# Nanobody mutants against nucleotide pyrophosphohydrolase

Target, nucleotide pyrophosphohydrolase: MRHYGELEALVIAWAAQKGILENGTPRAQAMKTWEETDELITAIENDNREEVIDALGDILVTIIIQAEMQGLKLVDCLESAYNVIAKRTGKMVDGQFVKDK

Starting nanobody binder, numbered sequentially: QVQLVESGGGLVQTGDSLRLSCAASGRTLSEYNMGWFRQAPGKERELVAAIRGRRGRTYYADFAKGRFTISRDNAKNMLYLRMSSLKPEDTAVYYCAAADEHFSMLVREQYTYWGQGTQVTVSS

A model of the two together, with the target as the first chain:
Amino acid sequence: MRHYGELEALVIAWAAQKGILENGTPRAQAMKTWEETDELITAIENDNREEVIDALGDILVTIIIQAEMQGLKLVDCLESAYNVIAKRTGKMVDGQFVKDK
Amino acid sequence: QVQLVESGGGLVQTGDSLRLSCAASGRTLSEYNMGWFRQAPGKERELVAAIRGRRGRTYYADFAKGRFTISRDNAKNMLYLRMSSLKPEDTAVYYCAAADEHFSMLVREQYTYWGQGTQVTVSS
């Protein structure tokens, strides 16, 4: 089983090779995430373990690609979200959520 | 490359049913997300229904839910749109389209192969 960071890099390389990074858009990639999430709901409703595993992986792939399109490291996005969760009240600056560097 | 040819359009009356067909050649339909789009006069081309290449998951626009059914026959390499309870506002040119399975089936701009269209006219 490969380490998560290695898999993330392989997904980004795969997306580049497939033309997803060049020919896609952030909005279209977000629509793909919605589509994969809808498949997860179906897999859960059908009690289909193999399709749940596939759907969870596919959702994560779309999020990795989205972060790459945005010029972001996904781990930084996750850390920012966790810092908000850990504080209970969140952190607002000038009426906007401000992502920590 | 994929070539797509629609058929089955025509003039029908309100309340009628009609089945559109799309014959694909060059590549197997299961390699693509497939969609039906329509374009009424003066309007932009809009998604009617889509079917995912893998596993055949379907999507319907709100106006199509409960009235239209997308389906495919992989053995014949055919895509279908069965339309029932037709209304005058369904009058449009209907297009068959294909997108790489790794792109969204819901984003018109990601569909790269298009048929020439078939006219559906629904009279009062």

All structures and binding effects here are model predictions, and experiments might show otherwise.

## R52P + F103I

The R52P + F103I mutant was predicted to bind far more weakly than the parent sequence (the running best, initially the starting design). In CDR2, R52 had formed salt bridges with target E36 and E39; in CDR3, F103 had rested against target I20 and N23. The mutant could not be placed reliably, and neither mutation could be blamed alone.

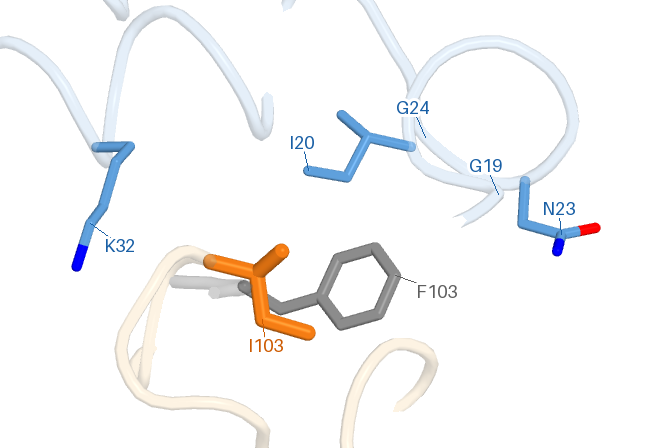
F103I near target I20 and N23, with the old side chain gray, the new one orange and target residues blue. In every panel, a dashed line is a polar contact in that particular model; the text follows the consensus of the predictions, so the two can differ.

## V107Y

V107Y, in CDR3, was predicted to diminish binding. Valine had nestled against target A28 and M31. The mutant's pose was uncertain, but tyrosine may have been too bulky for that helical surface.

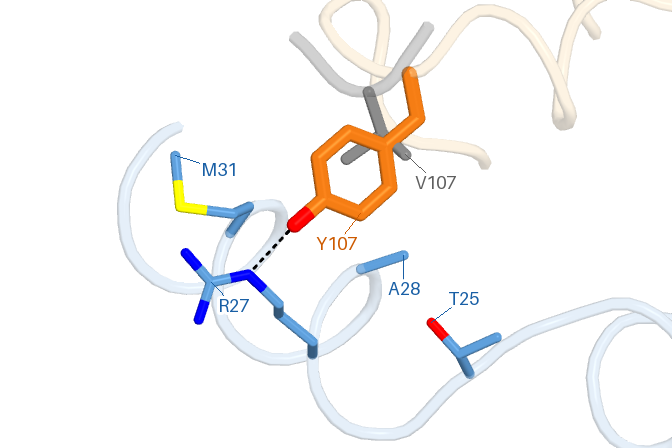
V107Y with target A28 and M31.

## R54K + F103Y

R54K + F103Y was expected to be a stronger binder and became the parent sequence. In CDR2, lysine preserved the salt bridge to target D58. Y103 stayed against target I20, lost contact with N23 and gained a backbone hydrogen bond to K32. The credit could not be divided between the mutations.

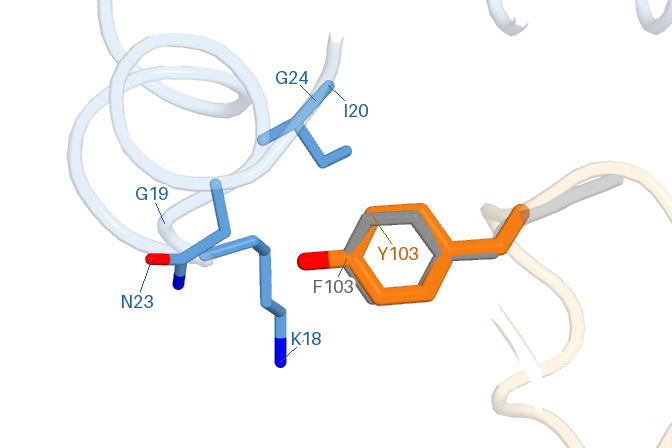
F103Y with target I20 and N23.

## Y103N

The predicted effect of Y103N was strongly negative. Tyrosine had covered target I20, and the mutant had no dependable pose. A small polar amide probably could not replace the ring against this hydrophobic side chain.

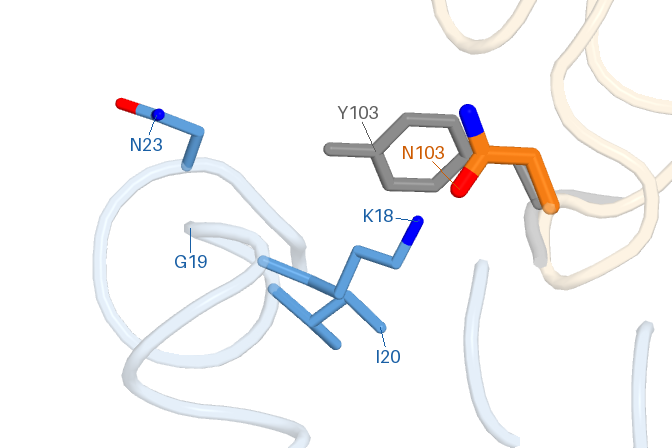
Y103N with target G19 and I20.

## K54S

K54S was predicted to bind more weakly. Serine, short and neutral, lost the salt bridge to target D58 and found no lasting partner. Binder R55 left target E51 and paired with E36 and D58, which apparently did not compensate.

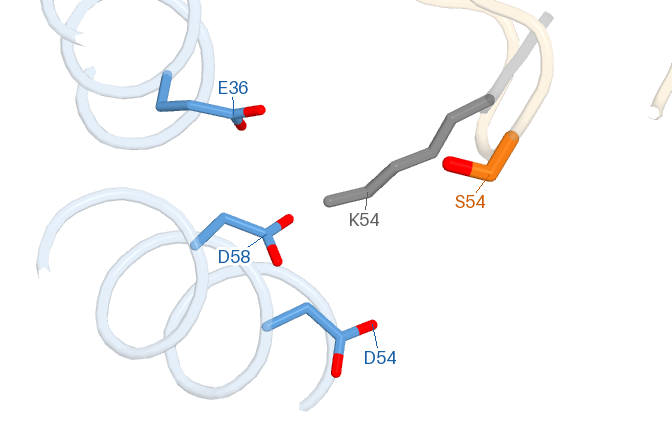
K54S with target E36, D54 and D58.

## R57D

R57D, in CDR2, was expected to be a much weaker binder. Arginine had formed a salt bridge with target D38, lain against E39 and hydrogen-bonded to T42. No reliable pose emerged, plausibly because this acidic stretch repelled aspartate.

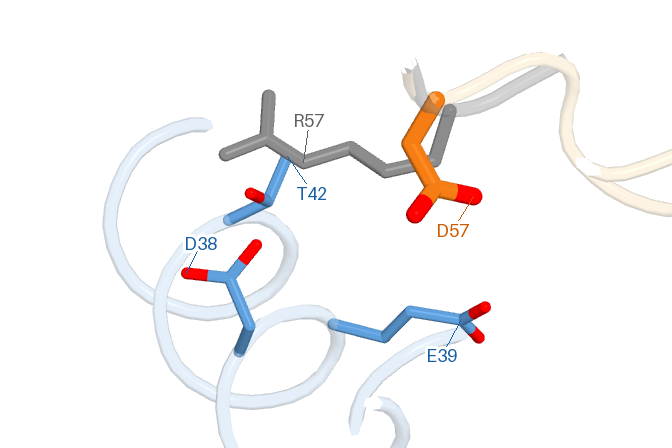
R57D with target D38, E39 and T42.

## Q110M

Q110M, in CDR3, was predicted to boost binding and was carried forward. Glutamine had touched only target A28, whereas methionine also reached G24, suggesting that a flexible nonpolar chain suited these small residues. Elsewhere, binder D100 gained a salt bridge to target K18, and binder Y103 lost its backbone bond to target K32.

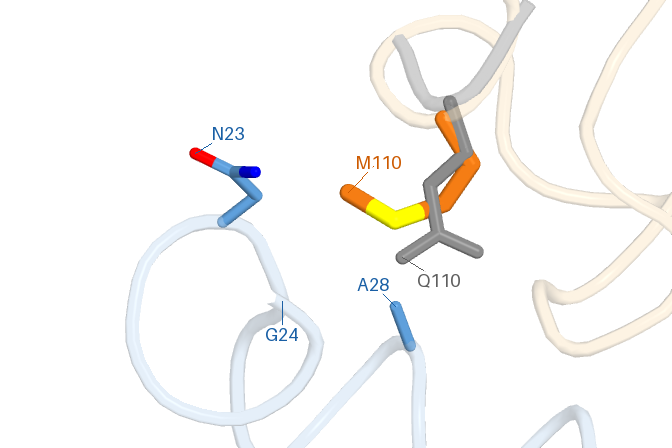
Q110M with target G24 and A28.

## L106T

The L106T mutant, altered in CDR3, was far inferior by the score. Leucine had pressed against target M31, W34 and E35. Threonine kept the backbone hydrogen bond to E35 and added another bond to it, but lost all that packing. Nonpolar contact seemed to matter more here than an extra polar bond.

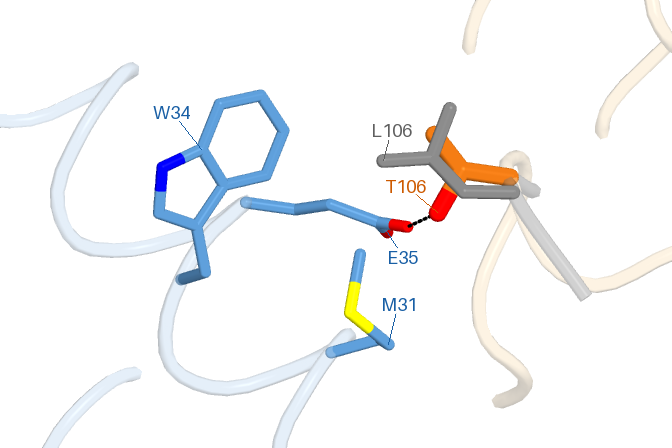
L106T with target M31, W34 and E35.

## H102Y

With H102Y in CDR3, the nanobody was predicted to bind more tightly, making this the new parent sequence. Histidine had contacted target W14 and K18, and tyrosine extended the contact to I20. The larger ring's coverage apparently outweighed losing the salt bridge between binder D100 and target K18.

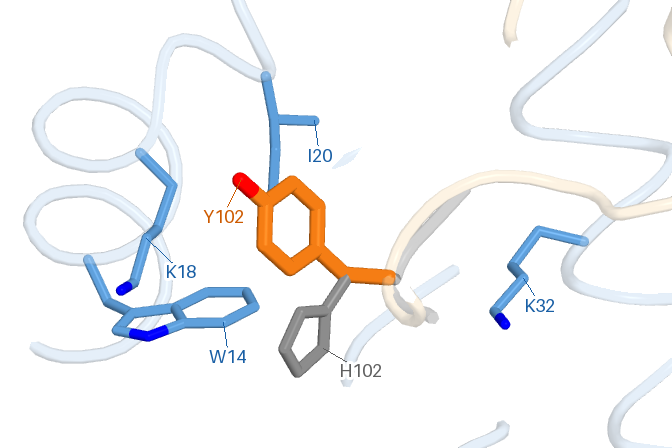
H102Y with target W14, K18 and I20.

## R55Y + M105N

R55Y + M105N was predicted to diminish binding sharply. In CDR2, Y55 still leaned on target E51, but a hydrogen bond to D54 replaced the salt bridges to both residues. In CDR3, N105 retained the backbone bond to target E35. The lost charge was a likely cause, though neither mutation was tested alone.

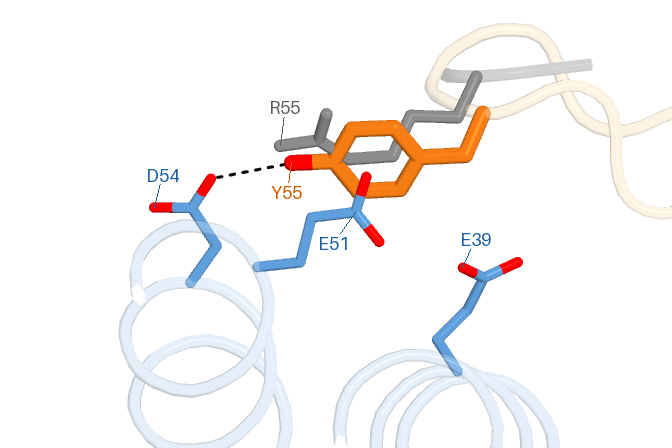
R55Y with target E51 and D54.

## Y102R + Y103F

For Y102R + Y103F, the predicted effect was strongly negative. The two tyrosines had covered target W14, K18 and I20, and the mutant's placement was unreliable. Arginine may have been repelled by target K18, but the missing hydroxyl at binder position 103 could also have contributed.

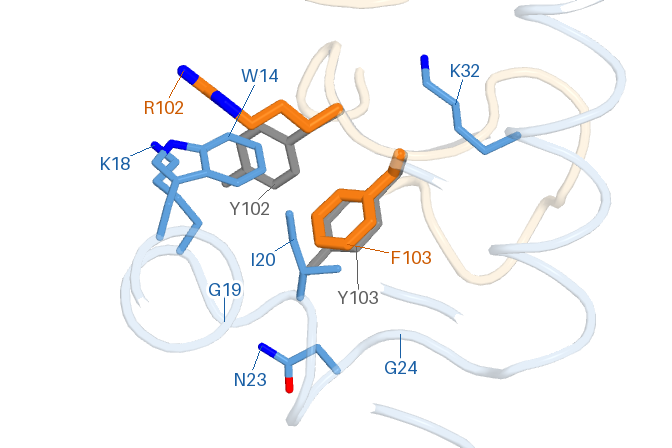
Y102R + Y103F with target W14, K18 and I20.

## E101I + Y102V

E101I + Y102V was expected to be a far weaker binder. In CDR3, I101 kept the backbone hydrogen bond to target K32, while V102 touched target W14 and I20 but no longer K18. Either the smaller side chain at 102 or the lost charge at 101 might have been responsible.

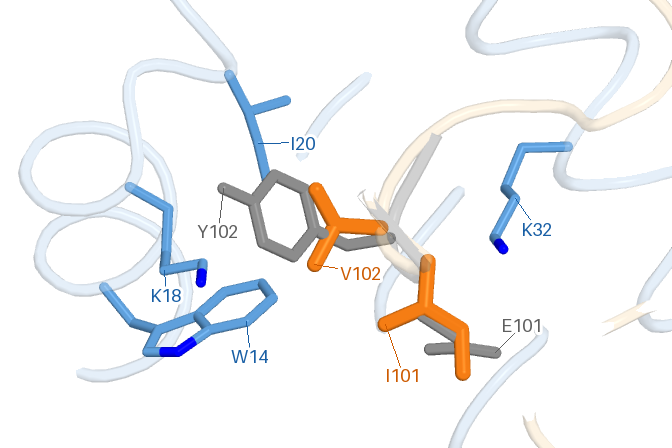
E101I + Y102V with target W14, K18, I20 and K32.

## R55E + Y103E

The R55E + Y103E mutant was predicted to bind much more weakly, and its pose was uncertain. R55 had paired with target E51 and D54, which would likely repel glutamate. Y103 had lain against target I20, an unpromising partner for a charge. The two effects could not be separated.

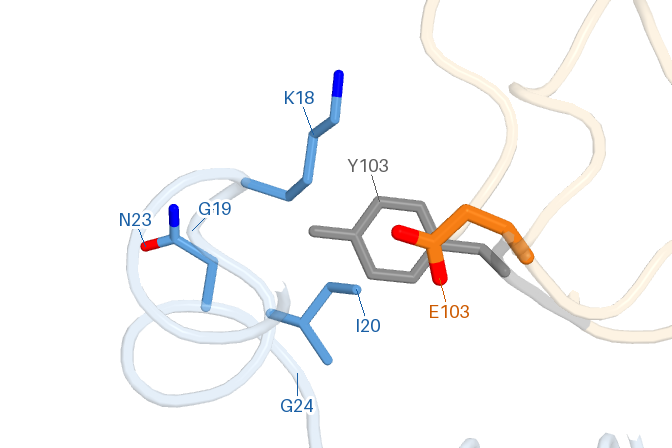
Y103E with target K18, G19 and I20.

## Y103H

Y103H was inferior by the score. Histidine retained the backbone hydrogen bond to target K32, which was present again in the parent sequence, but lost contact with I20. As with asparagine, a smaller polar side chain seemed a poor match for that isoleucine.

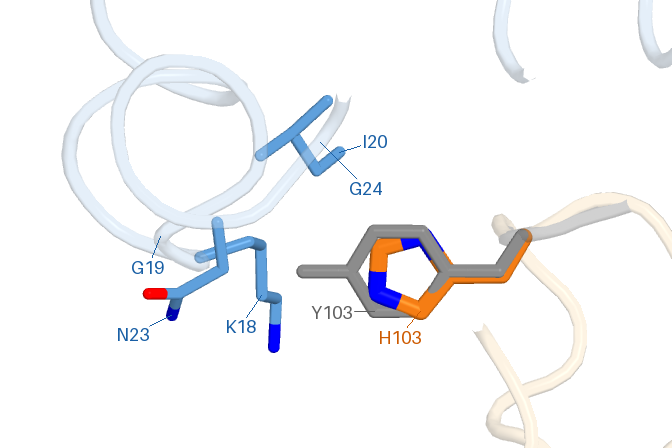
Y103H with target G19, I20 and N23.

## R52H + L106W

R52H + L106W was predicted to diminish binding greatly. H52 lost the salt bridges to target E36 and E39 and only grazed K32. W106 still contacted target M31, W34 and E35 but lost the backbone bond to E35. Binder R57 gained packing against target T42, while binder K54 parted from target D58. Lost charge pairing and added bulk were both plausible causes.

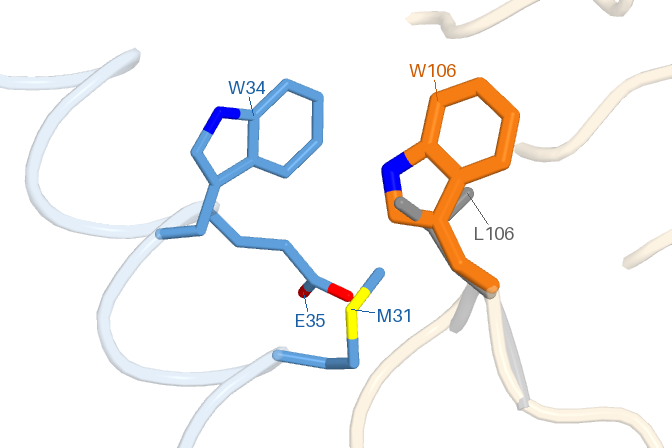
L106W with target M31, W34 and E35.

## R57F

The predicted effect of R57F was negative. Phenylalanine lay against target E39 and T42 but gave up the salt bridge to D38 and the hydrogen bond to T42. Although binder R52 gained a salt bridge to target E35, packing appeared unable to replace arginine's polar contacts.

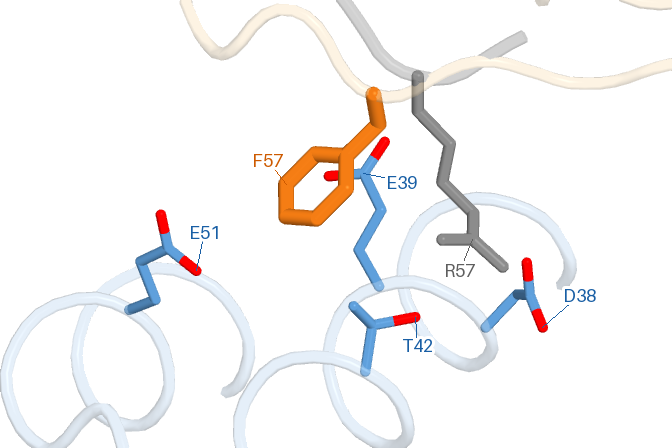
R57F with target D38, E39 and T42.

## Y102A

Y102A was expected to be a weaker binder. Alanine reached target W14 but neither K18 nor I20. Binder D100 regained its salt bridge to target K18, and binder Y103 hydrogen-bonded to the backbone of target G19, yet these apparently did not offset the missing ring.

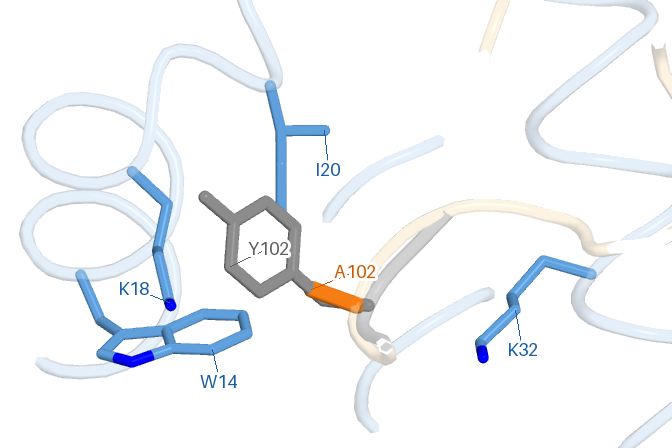
Y102A with target W14, K18 and I20.

## G53A + M105A

G53A + M105A was predicted to bind more tightly and was kept. Like glycine, A53 in CDR2 made no persistent target contact, and A105 preserved the backbone bond to target E35, so their own contacts did not explain the gain. Nearby, binder R52 and K54 gained salt bridges to target E35 and E36, respectively, though R52 lost its packing against E39. Binder Y102 added a backbone bond to target K32. The pair may have subtly repositioned the loops.

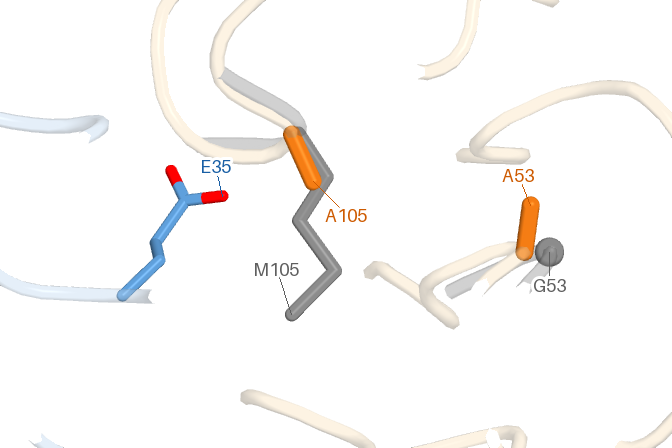
G53A + M105A with target E35.

## The final design

The best design carried G53A + R54K + H102Y + F103Y + M105A + Q110M. It was predicted to bind far more tightly than the starting nanobody, and its interface was modelled with confidence.

Final sequence: QVQLVESGGGLVQTGDSLRLSCAASGRTLSEYNMGWFRQAPGKERELVAAIRAKRGRTYYADFAKGRFTISRDNAKNMLYLRMSSLKPEDTAVYYCAAADEYYSALVREMYTYWGQGTQVTVSS

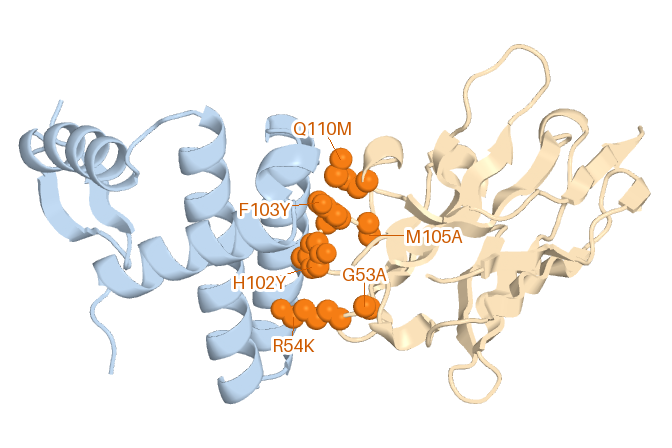
The final complex, with the target pale blue, the binder pale orange and side chains that differ from the start as orange spheres.

## What this target wants from a binder

The predictions favored positive charge in CDR2, facing the target's acidic helices. Binder R52 paired with target E35, E36 and E39, K54 with E36 and D58, R55 with E51 and D54, and R57 with D38. Every mutant that removed one of these charges fared worse, although only positions 54 and 57 were tested alone. Binder Y59, never mutated, also contacted target W34 and D38.

In CDR3, they favored large aromatic rings at 102 and 103, against target W14, K18 and I20. Aliphatic side chains suited the adjoining surface: leucine at 106 against target M31 and W34, valine at 107 against A28 and M31, and methionine at 110 against G24 and A28. Binder S104 hydrogen-bonded to target E35. Positions 101 and 105 bonded to the target through their backbones, and alanine sufficed at 105 alongside A53.

The predictions argued against acidic or neutral replacements for the CDR2 charges, small side chains at 102, smaller polar ones at 103 or 106, and a bulky ring at 107.